Researcher: The target is the (S)-ureidoglycine aminohydrolase cupin domain-containing protein from Pseudomonadaceae.

Target sequence: MSIVRIPASAPLTFGEAITLGSSEQELVAQARIAAHLELPDARGSVGVWECSPGSFRRQVVQAEYSYIVSGAGCFTPDTGESVNFSAGDALYFPANSQGTWVIHQNLRKTYLILE

Starting minibinder: NEDEEKREIARGILKEVKERVSPESFDKFIEDAHEDVSSGDLKILAAIQSPEFYNALLNEDEEALFRILQKLTLREARRLFKIVRSAAKKQ

Predicted complex (target, then binder):
Amino acid sequence: MSIVRIPASAPLTFGEAITLGSSEQELVAQARIAAHLELPDARGSVGVWECSPGSFRRQVVQAEYSYIVSGAGCFTPDTGESVNFSAGDALYFPANSQGTWVIHQNLRKTYLILE
Amino acid sequence: NEDEEKREIARGILKEVKERVSPESFDKFIEDAHEDVSSGDLKILAAIQSPEFYNALLNEDEEALFRILQKLTLREARRLFKIVRSAAKKQ
């Protein structure tokens, strides 16, 4: 595999939006991905994730390293203290991190998910 | 081959749901499966959220489920099975 550029700050063509929260909420978070690439030998994936404001529970099943390109949010683990983040931050989630995401401003992040 | 493994995955999914998920807990099972999907696996989440998936499980329709899995890579289908199994065990 050659070097692949992920144009995380550029205009991108995203897939269809997927609802992440309950439709009963006042704000319903919707996420989409672009530039998704599965790494060779099933080692993981890279890409760009965007999500509109809202709140949802999510388990980060696979370990993930992400860099926040724009926007702001908060992740509150089921056990432990909340982590606030905004553009310029990088996040590392150990496998099986469980908690609640709150997206405050349309969030774009680039990710490396490890198998 | 990949199609045969995907058929085995479809059968496995139906078995886990039949053995572990009651009619009363089915909607909670689906909700739990939604929560267990990683950020980069939105194709898997789209499949789980689809009416086709809901109805395939409810009706024990192996062929419908296999058609859903054909839209995924084999890796994604295996991950979908792990998600279903985990959510079913919570019931």

Modeller: The structures, like every gain, loss and tie described here, are computed rather than measured.

Researcher: Could you check whether p.Val37Ile in the binder gives the target a stronger partner than the starting design?

Modeller: No, a weaker one is predicted. Val37, in a binder loop, only grazes target Arg58 and Gln59, yet isoleucine leaves no reliable bound arrangement. The loop may have little room for an extra carbon.

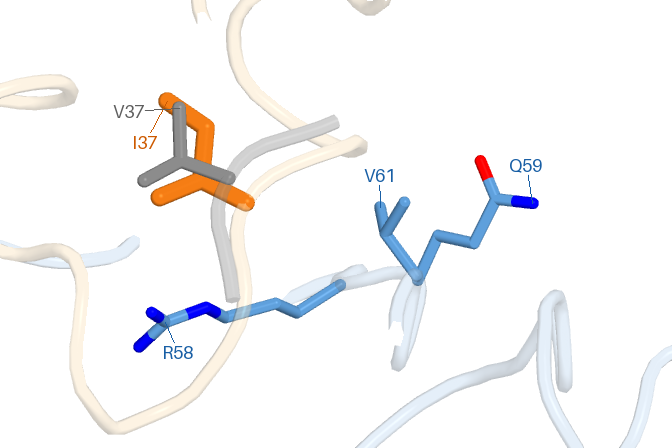
The p.Val37Ile site, with the old side chain gray, the new one orange, and target Arg58, Gln59 and Val61 blue. Here and below, any dashes link polar atoms that lie close in one sampled model; a bond that most other predictions lack is treated as absent in the text.

Researcher: True or false: the p.Arg75Ser variant would outperform the running best in binding the target.

Modeller: False, the two are expected to tie. In binder helix 6, Arg75 forms salt bridges with target Glu38 and Glu115, whereas serine hardly reaches Glu38. Binder Arg79 trades its hydrogen bond to target Gln62 for a bridge to Glu38, which may compensate.

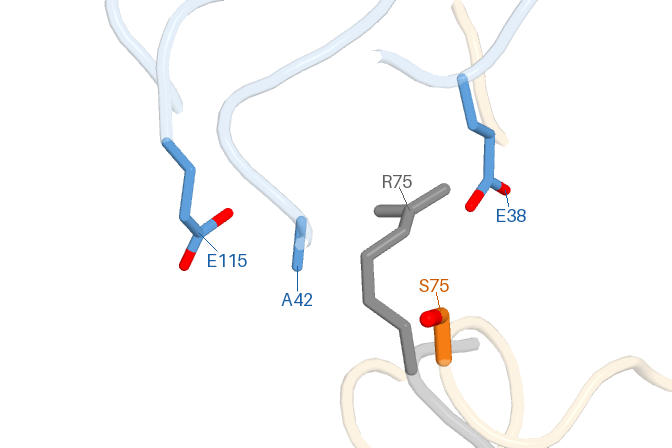
Mutation p.Arg75Ser beside target Glu38, Ala42 and Glu115.

Researcher: What happens to affinity when p.Ser25Ala is introduced into the binder?

Modeller: Predicted affinity holds steady. Neither residue at this helix 2 position keeps a contact with the target, so the hydroxyl seems dispensable.

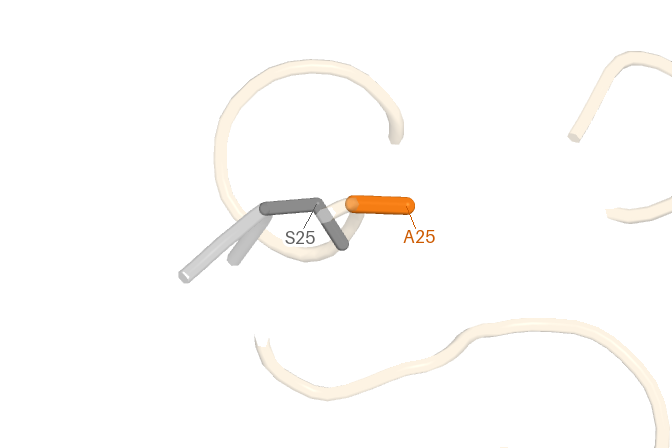
Mutation p.Ser25Ala, with no target residue near enough to draw.

Researcher: Tell me whether p.His34Gln leaves binding better or worse than in the running best.

Modeller: Better, by prediction, and the mutation is carried forward. Neither histidine nor glutamine here in helix 2 steadily touches the target, so the effect may be indirect. Binder Ser38 gains a backbone hydrogen bond to target Arg58, and binder Arg79 switches from target Gln62 to Glu38, though binder Asp41 also nears that like-charged glutamate.

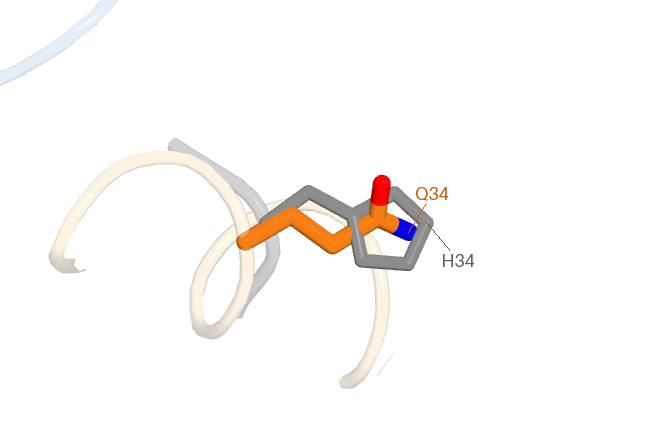
Mutation p.His34Gln, with no target residue within drawing range.

Researcher: Is p.Glu35Gln an upgrade?

Modeller: No, more of a predicted sidegrade, so it is not kept. This helix 2 residue loses its salt bridge to target Arg57 but still lies against it and keeps a backbone-to-backbone hydrogen bond with target Gln59. The charge apparently adds little.

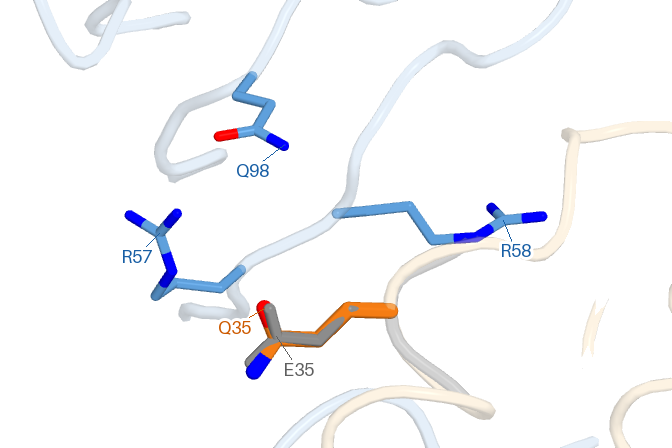
Mutation p.Glu35Gln near target Arg57, Arg58 and Gln98.

Researcher: Could you check whether p.Gln49Ala gives the target a stronger partner than the running best?

Modeller: No, a weaker one, as modelled. From binder helix 3, Gln49 hydrogen-bonds to the backbone of target Thr19, in a strand. Alanine has no side-chain amide and makes no lasting contact, which probably explains the drop.

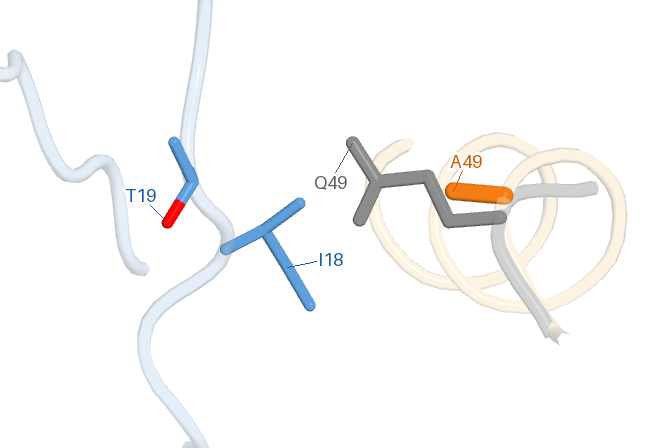
Mutation p.Gln49Ala beside target Ile18 and Thr19.

Researcher: True or false: p.Leu42Trp would outperform the running best.

Modeller: False, it is predicted to underperform badly. Leu42, in binder helix 3, nestles against target strand residues Ala31, Arg32 and Ile33. With tryptophan no convincing complex emerges, suggesting that its double ring cannot fit where leucine does.

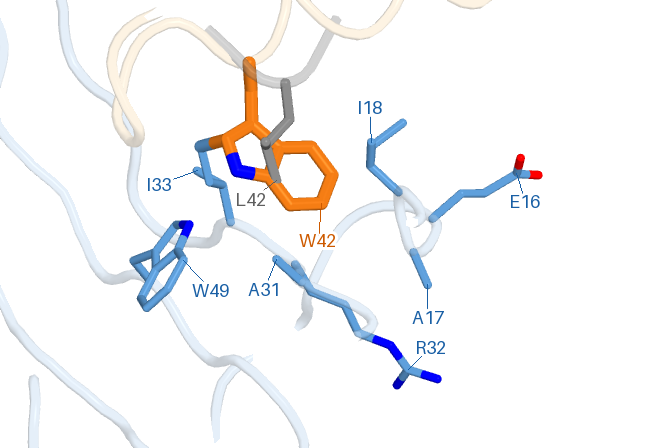
Mutation p.Leu42Trp among target residues including Ile18, Ala31, Arg32 and Ile33.

Researcher: What happens to affinity with p.Val37Asp?

Modeller: Computed affinity falls sharply. In the running best, binder Val37 makes a backbone hydrogen bond to target Arg58; with aspartate the binder's placement becomes uncertain. Since isoleucine also loses, both valine's size and its nonpolar character may help position the loop.

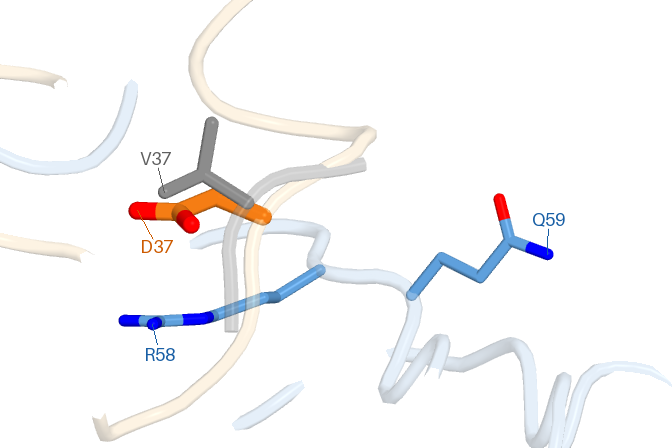
Mutation p.Val37Asp next to target Arg58 and Gln59.

Researcher: Tell me whether p.Gly40Leu leaves binding better or worse.

Modeller: Far worse in the prediction. Gly40, in the binder loop, skims target Ile33, His36, Tyr111 and Ile113. Those largely hydrophobic neighbours might seem to suit leucine, but the variant has no dependable bound position. Space may be too tight, or the loop may need backbone angles that glycine adopts most easily.

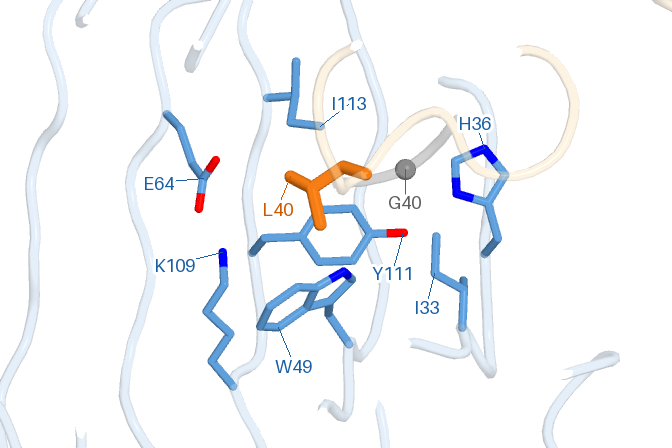
Mutation p.Gly40Leu among target residues including Ile33, His36, Tyr111 and Ile113.

Researcher: Is p.Leu42Tyr an upgrade?

Modeller: No, a large predicted downgrade. Leucine's fit against target Ala31, Arg32 and Ile33 gives way to an ill-defined complex. As with tryptophan, a rigid aromatic ring seems a poor match for this patch.

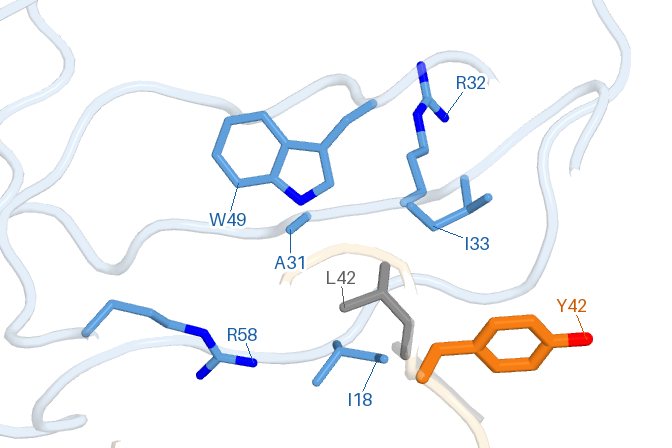
Mutation p.Leu42Tyr facing target Ala31, Arg32, Ile33 and their neighbours.

Researcher: Could you check whether p.Ser38Asn makes a stronger partner?

Modeller: No, an equivalent one is predicted, so serine stays. Binder Ser38, in the loop, hydrogen-bonds to target Gln62 and makes a backbone bond to Arg58. Asparagine keeps the latter, rests against target Val60, Gln62 and Ile113, and bonds to Glu64 and the backbones of Val61 and Gln62. Binder Ser39 also gains contact with target Tyr111. The cost of stripping water from the amide may cancel these additions.

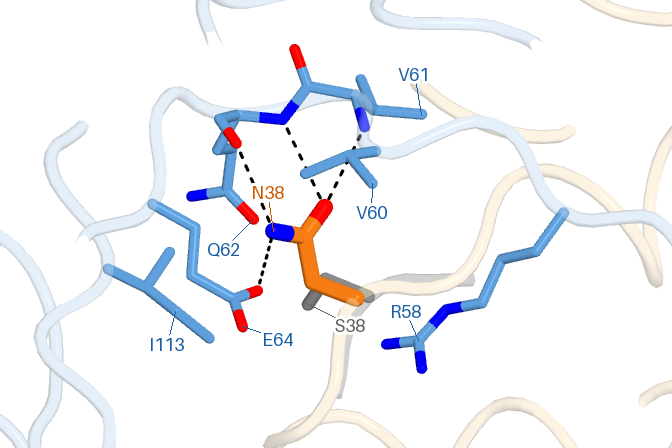
Mutation p.Ser38Asn with target Arg58, Val60, Val61, Gln62, Glu64 and Ile113.

Researcher: True or false: p.Leu42Asp would outperform the running best.

Modeller: False, it is expected to fall far short, with no trustworthy bound structure. Aspartate puts a short, charged group where leucine covers target Ala31, Arg32 and Ile33. Together with the aromatic variants, this suggests that both shape and hydrophobicity matter.

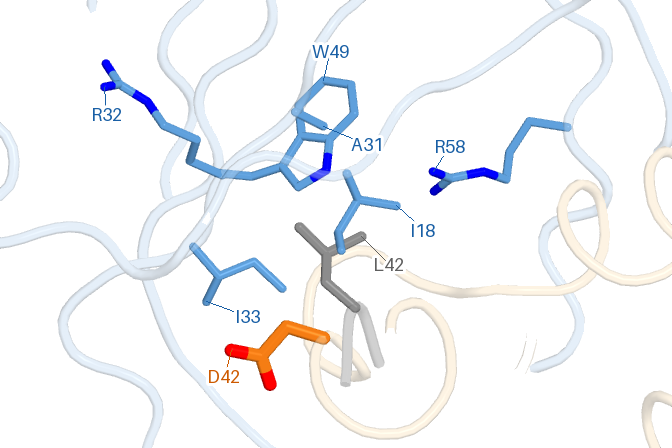
Mutation p.Leu42Asp opposite target Ala31, Arg32, Ile33 and nearby residues.

Researcher: What happens to affinity when p.Asp36Arg is introduced?

Modeller: Predicted affinity rises greatly, making this the running best. Asp36, in binder helix 2, leans on target Val61. Arginine keeps that contact and also lies against target Gln59, hydrogen-bonding to it. Its length and hydrogen-bond donors plausibly allow what aspartate cannot reach. Elsewhere, binder Leu42 gains contact with target Ile18, while binder Ser38 loses its backbone bond to target Arg58.

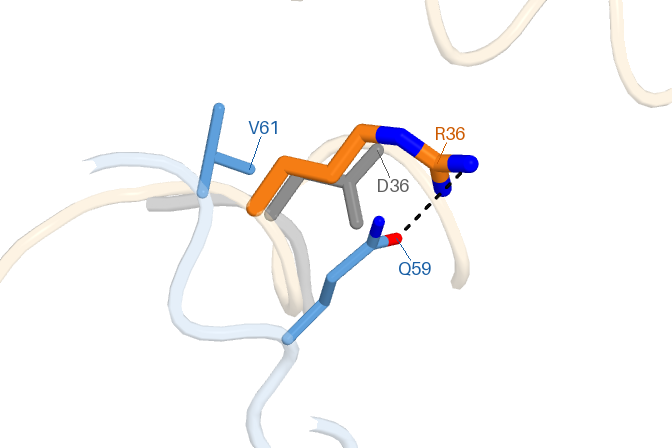
Mutation p.Asp36Arg beside target Gln59 and Val61.

Researcher: Tell me whether p.Glu35Ala leaves binding better or worse than in that design.

Modeller: Better, as computed, and it is kept. Alanine retains the contact with target Arg57 and the backbone bond with Gln59, while the salt bridge goes and binder Arg36 leaves target Val61. As the glutamine step suggests, the charge looks unnecessary, but the contacts do not explain why alanine gains where glutamine ties.

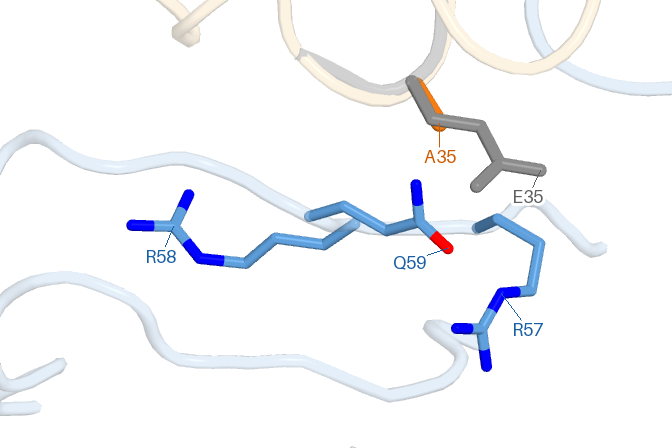
Mutation p.Glu35Ala alongside target Arg57, Arg58 and Gln59.

Researcher: Is p.Gln49Ile an upgrade?

Modeller: No, a steep downgrade in predicted binding. Isoleucine's branched, nonpolar side chain cannot replace glutamine's hydrogen bond to the target Thr19 backbone, and the binder finds no well-defined placement.

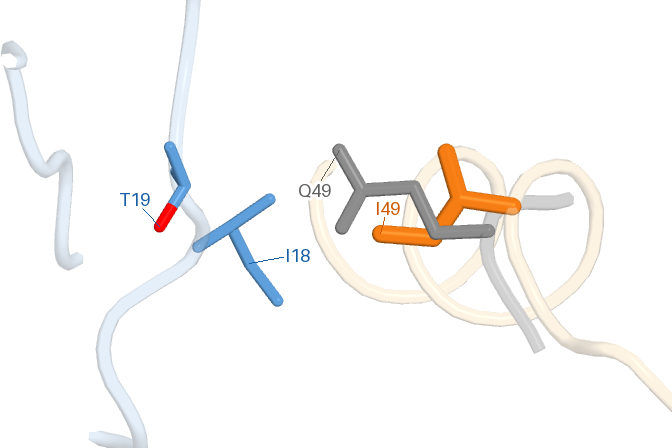
Mutation p.Gln49Ile near target Ile18 and Thr19.

Researcher: Could you check whether p.Gln49Met gives the target a stronger partner?

Modeller: No, a much weaker one is predicted, again without a reliable complex. Methionine roughly matches glutamine's length but lacks its amide. With alanine and isoleucine also losing, the bond to target Thr19 is the likely common factor.

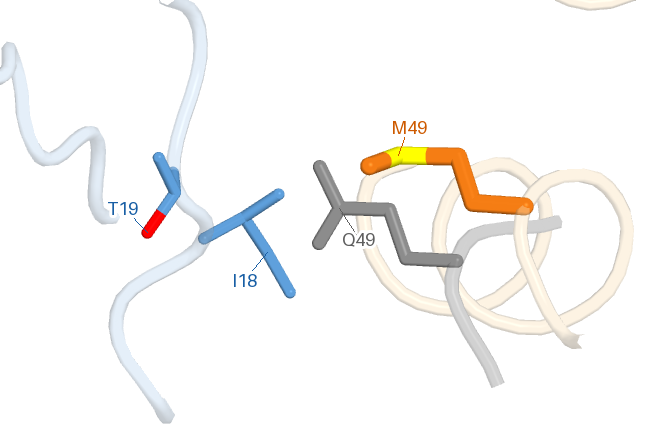
Mutation p.Gln49Met next to target Ile18 and Thr19.

Researcher: True or false: p.Ser39Met would outperform the running best.

Modeller: False, it is predicted to underperform by a wide margin. Binder Ser39, in the loop, sits against target Trp49 and hydrogen-bonds to Glu64 and Lys109. Methionine touches target Trp49, Phe56 and Trp101 and makes a backbone bond to Trp49, but gives up both of serine's bonds. Binder Ala35 and Ser38 also lose their packing against target Arg57 and Ile113, respectively. Extra hydrophobic contact apparently cannot repay those losses.

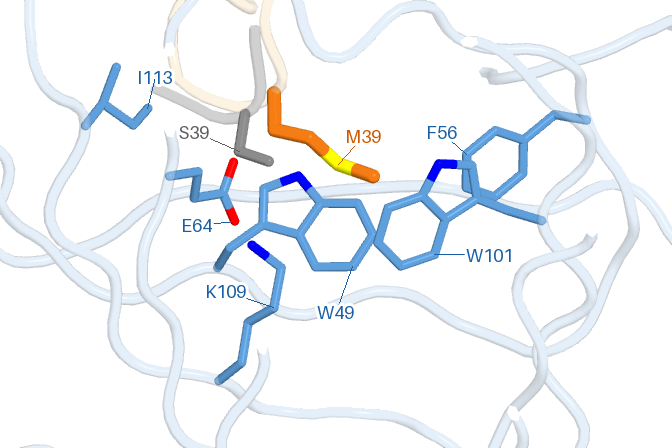
Mutation p.Ser39Met among target Trp49, Phe56, Glu64, Trp101, Lys109 and Ile113.

Researcher: What happens to affinity with p.Arg75Asn?

Modeller: Modelled affinity rises, and the mutation is kept. In the design entering this step, binder Arg75 hydrogen-bonds to the backbone of target Leu39 and rests on Ala42; asparagine merely brushes Ala42. The earlier tie with serine also suggests that arginine is dispensable, but the contacts do not account for the gain.

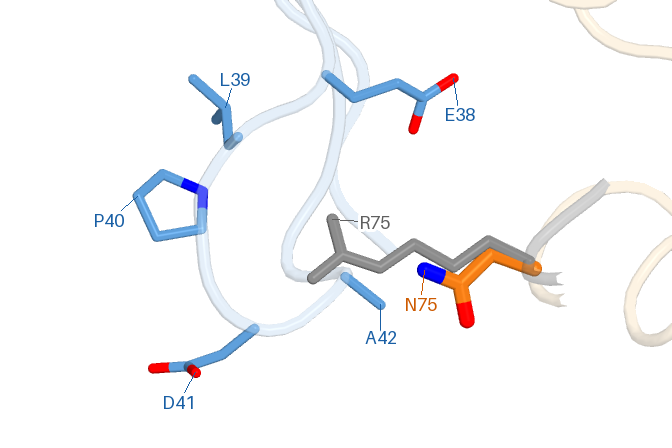
Mutation p.Arg75Asn beside target residues Glu38 through Ala42.

Researcher: Which design is best overall?

Modeller: The one combining p.His34Gln, p.Glu35Ala, p.Asp36Arg and p.Arg75Asn. It is predicted to bind far better than the start, with a confidently modelled interface.

Final sequence: NEDEEKREIARGILKEVKERVSPESFDKFIEDAQARVSSGDLKILAAIQSPEFYNALLNEDEEALFRILQKLTLNEARRLFKIVRSAAKKQ

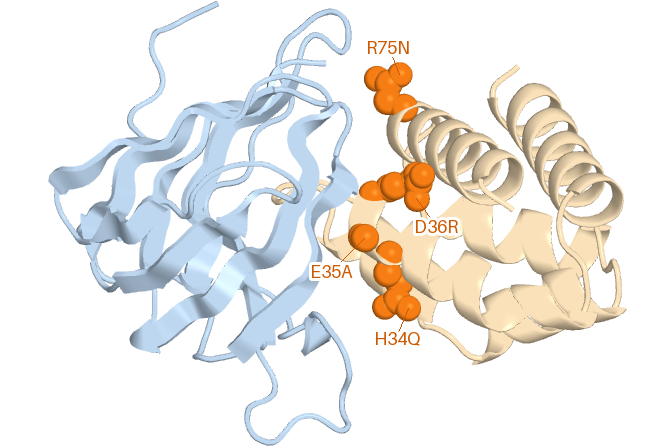
The final complex, with the target pale blue, the binder pale orange and side chains that differ from the start as orange spheres.

Researcher: What does this target want from a binder?

Modeller: The predictions favor a closely fitting binder loop: valine at 37, glycine at 40, and a small polar serine at 39 to bond with target Glu64 and Lys109. Binder position 38 accepts serine or asparagine. In helix 3, they favor Leu42 against target Ile18, Ala31, Arg32 and Ile33, and the Gln49 amide at the target Thr19 backbone. Helix 2 does best with glutamine at 34, little alanine at 35 against target Arg57, and long arginine at 36 reaching target Gln59. Neutral asparagine is preferred at binder position 75.

Binder Leu45 also touches target Ile18, and binder Arg79 bridges target Glu38 and Glu115, though no step tests either. The predictions argue against enlarging binder positions 37, 39 or 40, placing aspartate at 37 or 42, putting aromatic rings at 42, or making 49 nonpolar.